Researcher: The target is a cysteine proteinase inhibitor from a flowering plant, or possibly one domain of it: MARVGGVDDSVGFQNSVEIDELAIFAVNEHNTKENTLLEFSRVVSAKEQVVAGKIHHLTVEVMEAGKMMVYEASVWVKTWENFKELQTFKKVE

The starting design is a 66-residue minibinder: SEEAFRRAVYARESEEELERLIAIYRRILAKMERSGDRSAKARRQYAHYRRILRRLEAALRRKRAQ

Where do they meet?

Modeller: The binder's three helices cover a helical stretch of the target from F13 to T32, the following loop, a strand from E39 to R42, and a patch around M63 and M68. All structures and outcomes here are predictions, untested by experiment.

Researcher: What comes of L21M in helix 2 with H48L in helix 3?

Modeller: The variant ranks worse, so the starting design remains the parent. Methionine keeps leucine's contact with target F40. Binder L48 lies against target L37 and E39, but cannot make histidine's hydrogen bond to the target's L38 backbone, a possible cost.

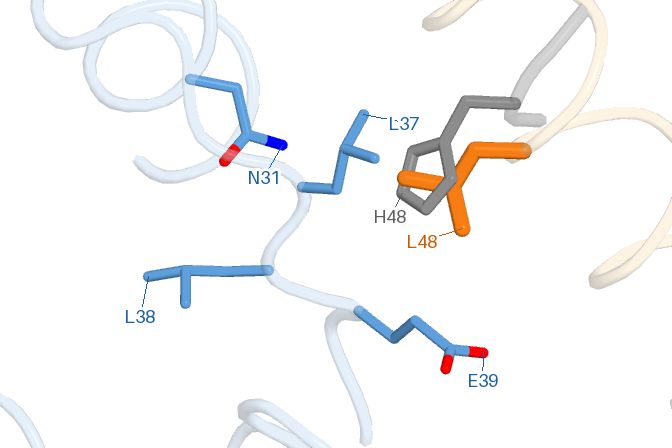
H48L beside target L37, L38 and E39, with the old side chain gray, the new one orange and target residues blue. In every panel, a dashed line is a polar contact in that particular model; the text goes by what most predictions agree on, which may be fewer bonds.

Researcher: And R27W in helix 2 with I52H in helix 3?

Modeller: That ranks worse. Tryptophan rests on target V17 and E21 but gives up the salt bridge to E21, while histidine only grazes target E39, where isoleucine fitted closely. The pose also shifts.

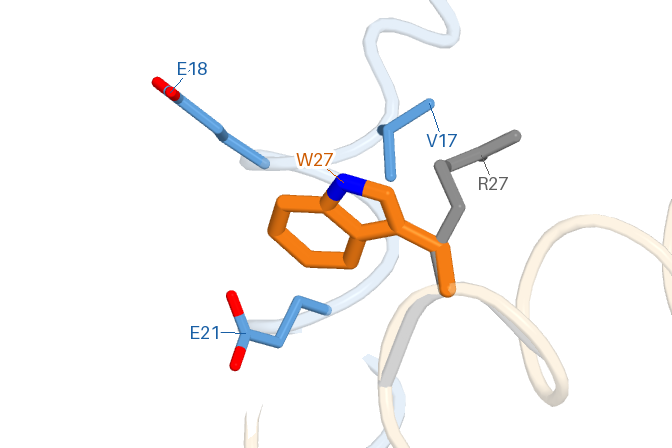
R27W near target V17 and E21, with the old binder overlaid on the new pose.

Researcher: What about V9Y in helix 1 and Y25V in helix 2?

Modeller: Together they rank far worse. In the parent, V9 meets target M63 and M68, while Y25 contacts target I24 and hydrogen-bonds to the target's F40 backbone. The variant cannot be placed reliably, so its contacts offer no explanation.

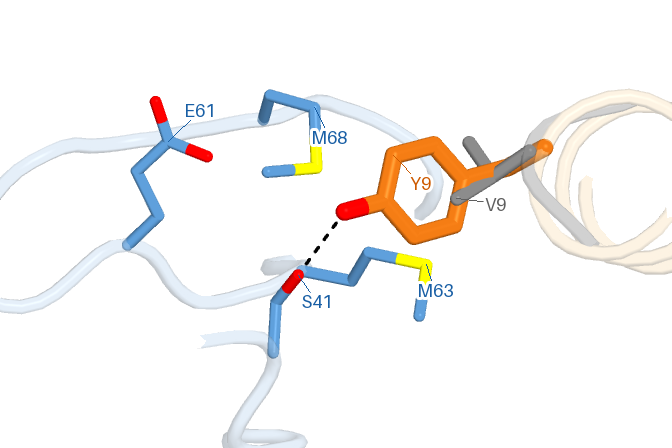
V9Y with target S41, M63 and M68.

Researcher: How do F5Y in helix 1 and K41Q in helix 3 fare?

Modeller: They rank worse. Glutamine preserves the contact with target T32, but tyrosine only skims target M63, G66 and K67, and loses M68. Its added hydroxyl may suit this largely nonpolar patch poorly.

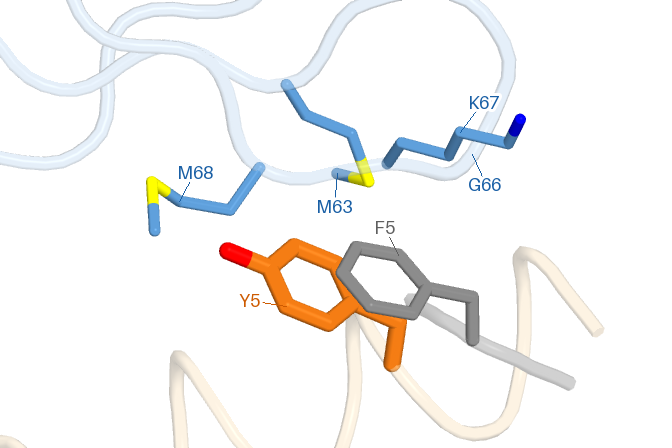
F5Y beside target M63, G66, K67 and M68.

Researcher: What does R6M in helix 1 do?

Modeller: It ranks far better and becomes the parent. Arginine's salt bridge to target E39 disappears, while methionine lies against both E39 and M63. The pose shifts, bringing binder V9 onto target S41. A flexible, nonpolar side chain seems to fit here better than a charged one.

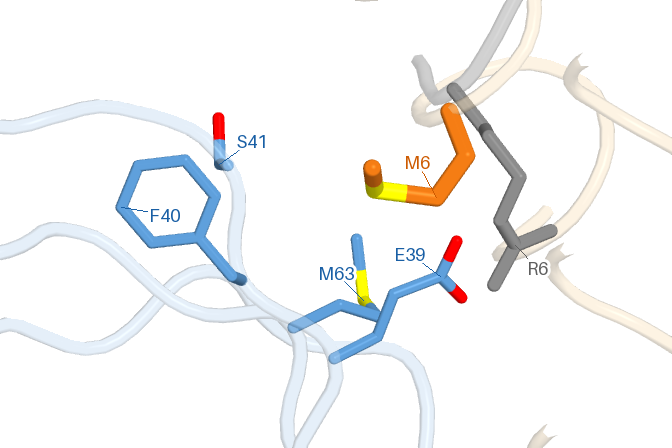
R6M near target E39 and M63, with the old binder overlaid on the new pose.

Researcher: And E17Q in helix 2 with Q45L in helix 3?

Modeller: This variant ranks better, and both substitutions carry forward. Glutamine replaces a negative charge near target D20 with a hydrogen bond to it, plausibly relieving repulsion. Leucine keeps contact with target N31 but forfeits a hydrogen bond to the target's T36 backbone. Neither can be credited alone.

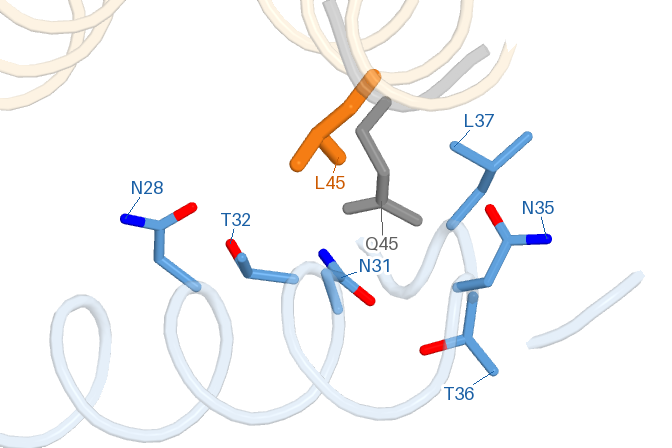
Q45L among target N31, N35 and T36.

Researcher: Suppose Y10V in helix 1 accompanies L21F.

Modeller: The ranking is about the same, so the parent stays. Valine loses tyrosine's hydrogen bond to target E39. Phenylalanine reaches target D20, I24 and F40, where leucine only brushed I24. Gain and loss may cancel.

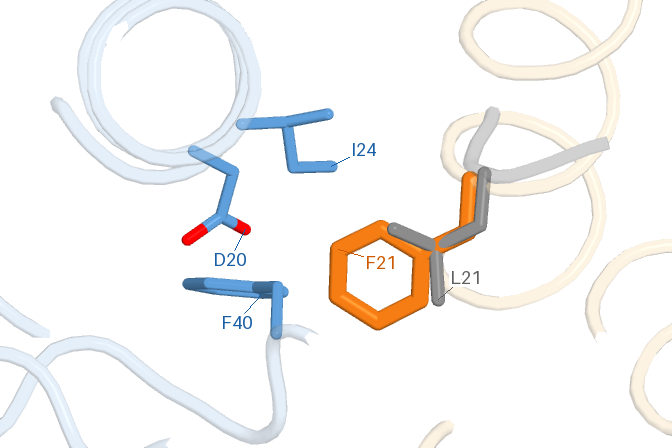
L21F with target D20, I24 and F40.

Researcher: What about R44S with I52H, both in helix 3?

Modeller: The pair ranks far worse. Binder position 44 makes only glancing contact either way. Histidine adds a hydrogen bond to target E39, but binder Y10 loses its own, and binder M6 leaves target M63. Those losses may outweigh the new bond.

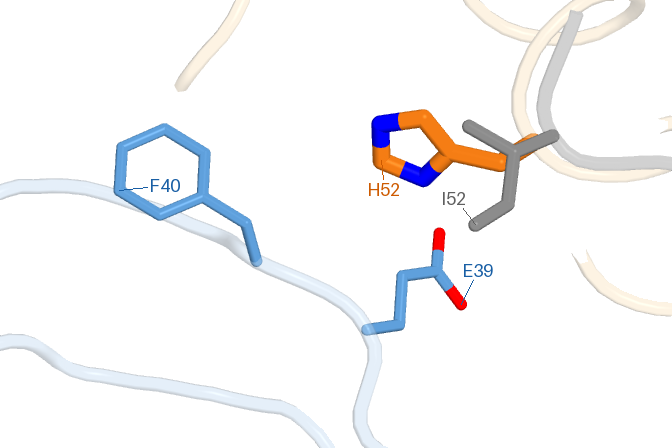
I52H beside target E39 and F40.

Researcher: How about E2G in helix 1 and I28T in helix 2?

Modeller: They rank worse. Glycine removes a like charge near target E39, but also contact with target M63 and a hydrogen bond to the target's G66 backbone. Binder position 28 moves from target N28 to I24. The pose shifts and binder M6 loses target E39 and S41, which may contribute.

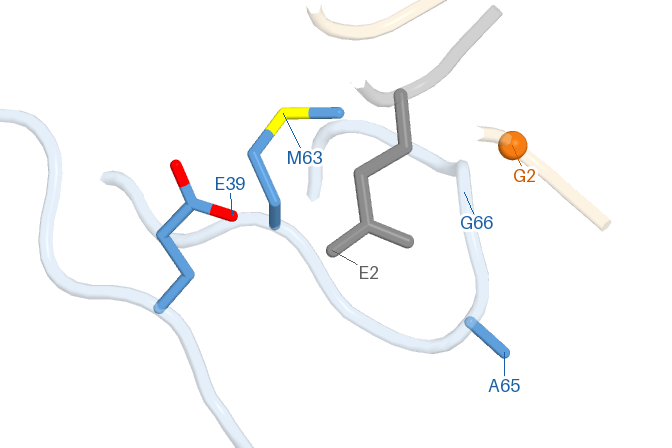
E2G near target E39, M63 and G66.

Researcher: And S14P, in the loop after helix 1, with I52V?

Modeller: That ranks about level and is not kept. Binder position 14 has no lasting target contact in either form, and valine, branched and nonpolar like isoleucine, still rests against target E39.

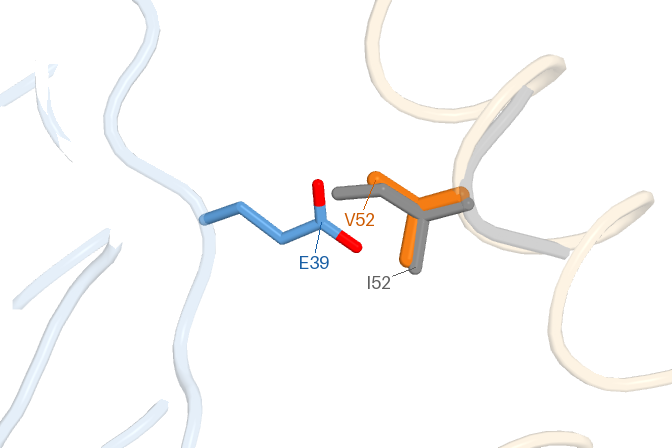
I52V beside target E39.

Researcher: What happens with R55Y in helix 3?

Modeller: It ranks far worse. Arginine forms a salt bridge with target E39, whereas tyrosine finds no steady partner. As the only substitution, it suggests that this charge pair matters greatly.

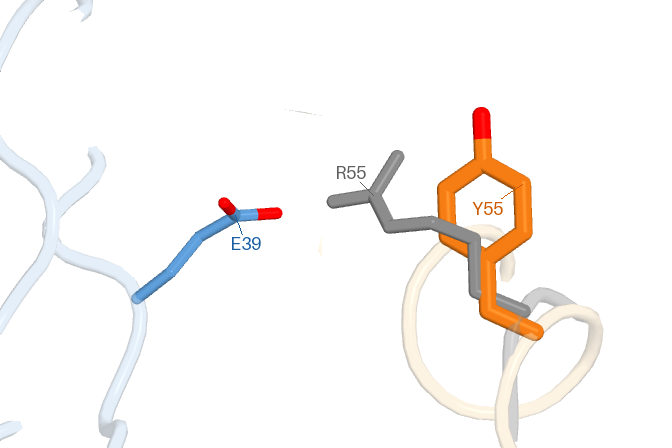
R55Y with target E39.

Researcher: What of F5M together with L21R?

Modeller: This ranks better and is the new parent. Methionine keeps target M63 but releases M68. Arginine, in place of a scarcely engaged leucine, forms a salt bridge with target D20, lies along F40 and hydrogen-bonds to the S41 backbone, while binder Q17 loses its bond to D20. Arginine's reach and charge look well suited, though its effect is not isolated.

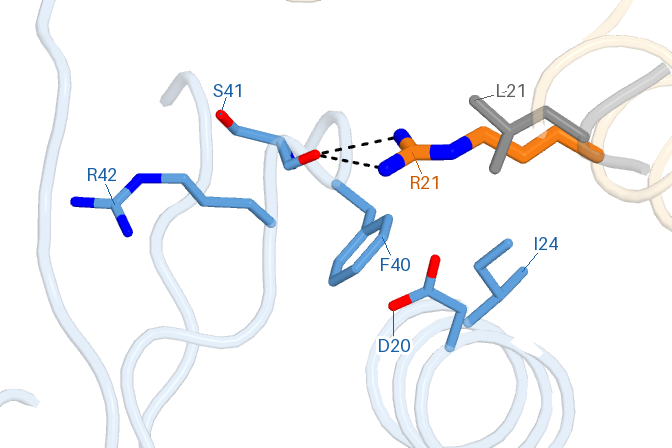
L21R among target D20, F40 and S41.

Researcher: And E16Q with Q17E, in helix 2?

Modeller: The ranking hardly moves, and the parent stays. Binder position 16 loses target F13, and position 17 its faint contact with target F13 and S16. Binder R21 also loses its salt bridge to target D20, so that bridge may be dispensable.

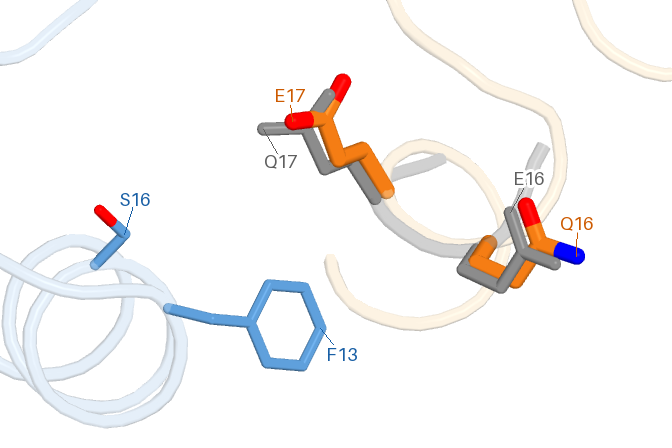
E16Q and Q17E near target F13 and S16.

Researcher: What if M5F and L45Q restore two starting residues?

Modeller: The variant ranks worse. Phenylalanine regains target M68, and glutamine trades leucine's packing for hydrogen bonds to the target backbone at N31 and T36. These contacts don't explain the drop, but at least one of binder M5 and L45 appears useful.

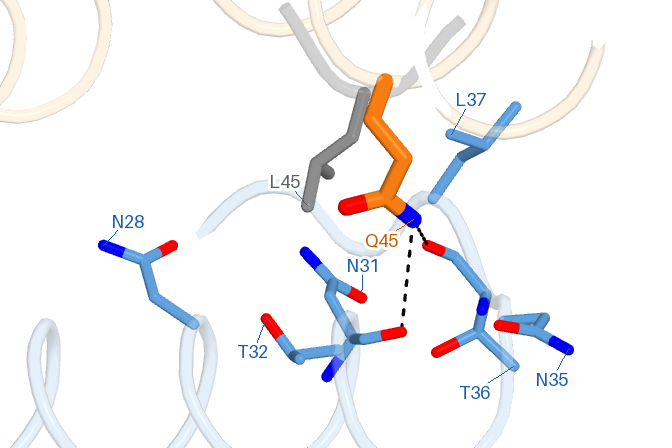
L45Q among target N31, N35 and T36.

Researcher: How does R20G in helix 2 fare?

Modeller: It roughly ties with the parent and is not adopted. Glycine gives up contact with target V17 and a salt bridge to target E21. Binder R27 also pairs with E21 in the parent, perhaps making the loss tolerable.

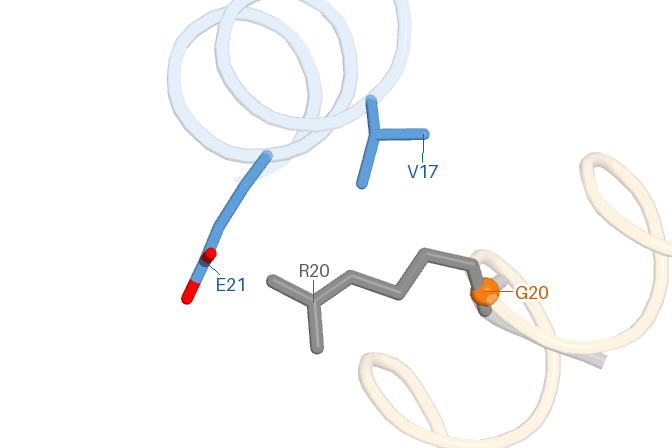
R20G beside target V17 and E21.

Researcher: And E16V?

Modeller: There is no real change in rank, so the parent stands. Both side chains lean on target F13, and a nonpolar one brings no evident advantage.

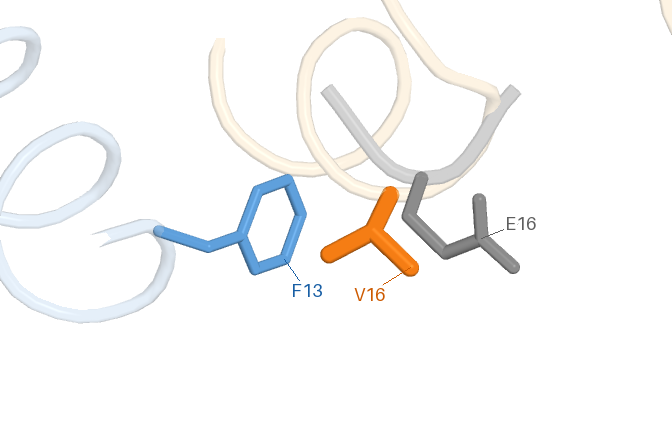
E16V beside target F13.

Researcher: Which design is best overall?

Modeller: The one carrying F5M, R6M, E17Q, L21R and Q45L, which ranks far better than the start and has a confidently predicted interface: SEEAMMRAVYARESEEQLERRIAIYRRILAKMERSGDRSAKARRLYAHYRRILRRLEAALRRKRAQ

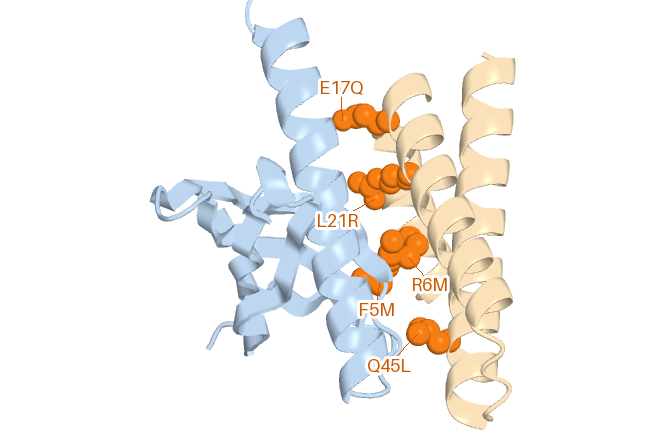
The final complex, with the target pale blue, the binder pale orange and side chains that differ from the start as orange spheres.

Researcher: So what does this target want from a binder?

Modeller: The predictions most clearly favor two different side chains around target E39: methionine at binder position 6, which also covers target S41, M63 and M68, and arginine at binder position 55 for a salt bridge. From paired substitutions, they favor binder M5 against target M63 with R21 reaching toward target F40 and S41, and binder L45 against target N31. Binder Q17 arrives with L45 but later seems replaceable.

They also favor keeping binder V9, Y25, R27 and H48, and a branched nonpolar residue at 52, though that evidence comes from pairs too. Binder positions 14, 16 and 20 tolerate the changes tried. Avoid losing binder R55, and be wary of histidine at 52, tyrosine at 5 or 9, and glycine at 2, each seen only in variants that rank worse.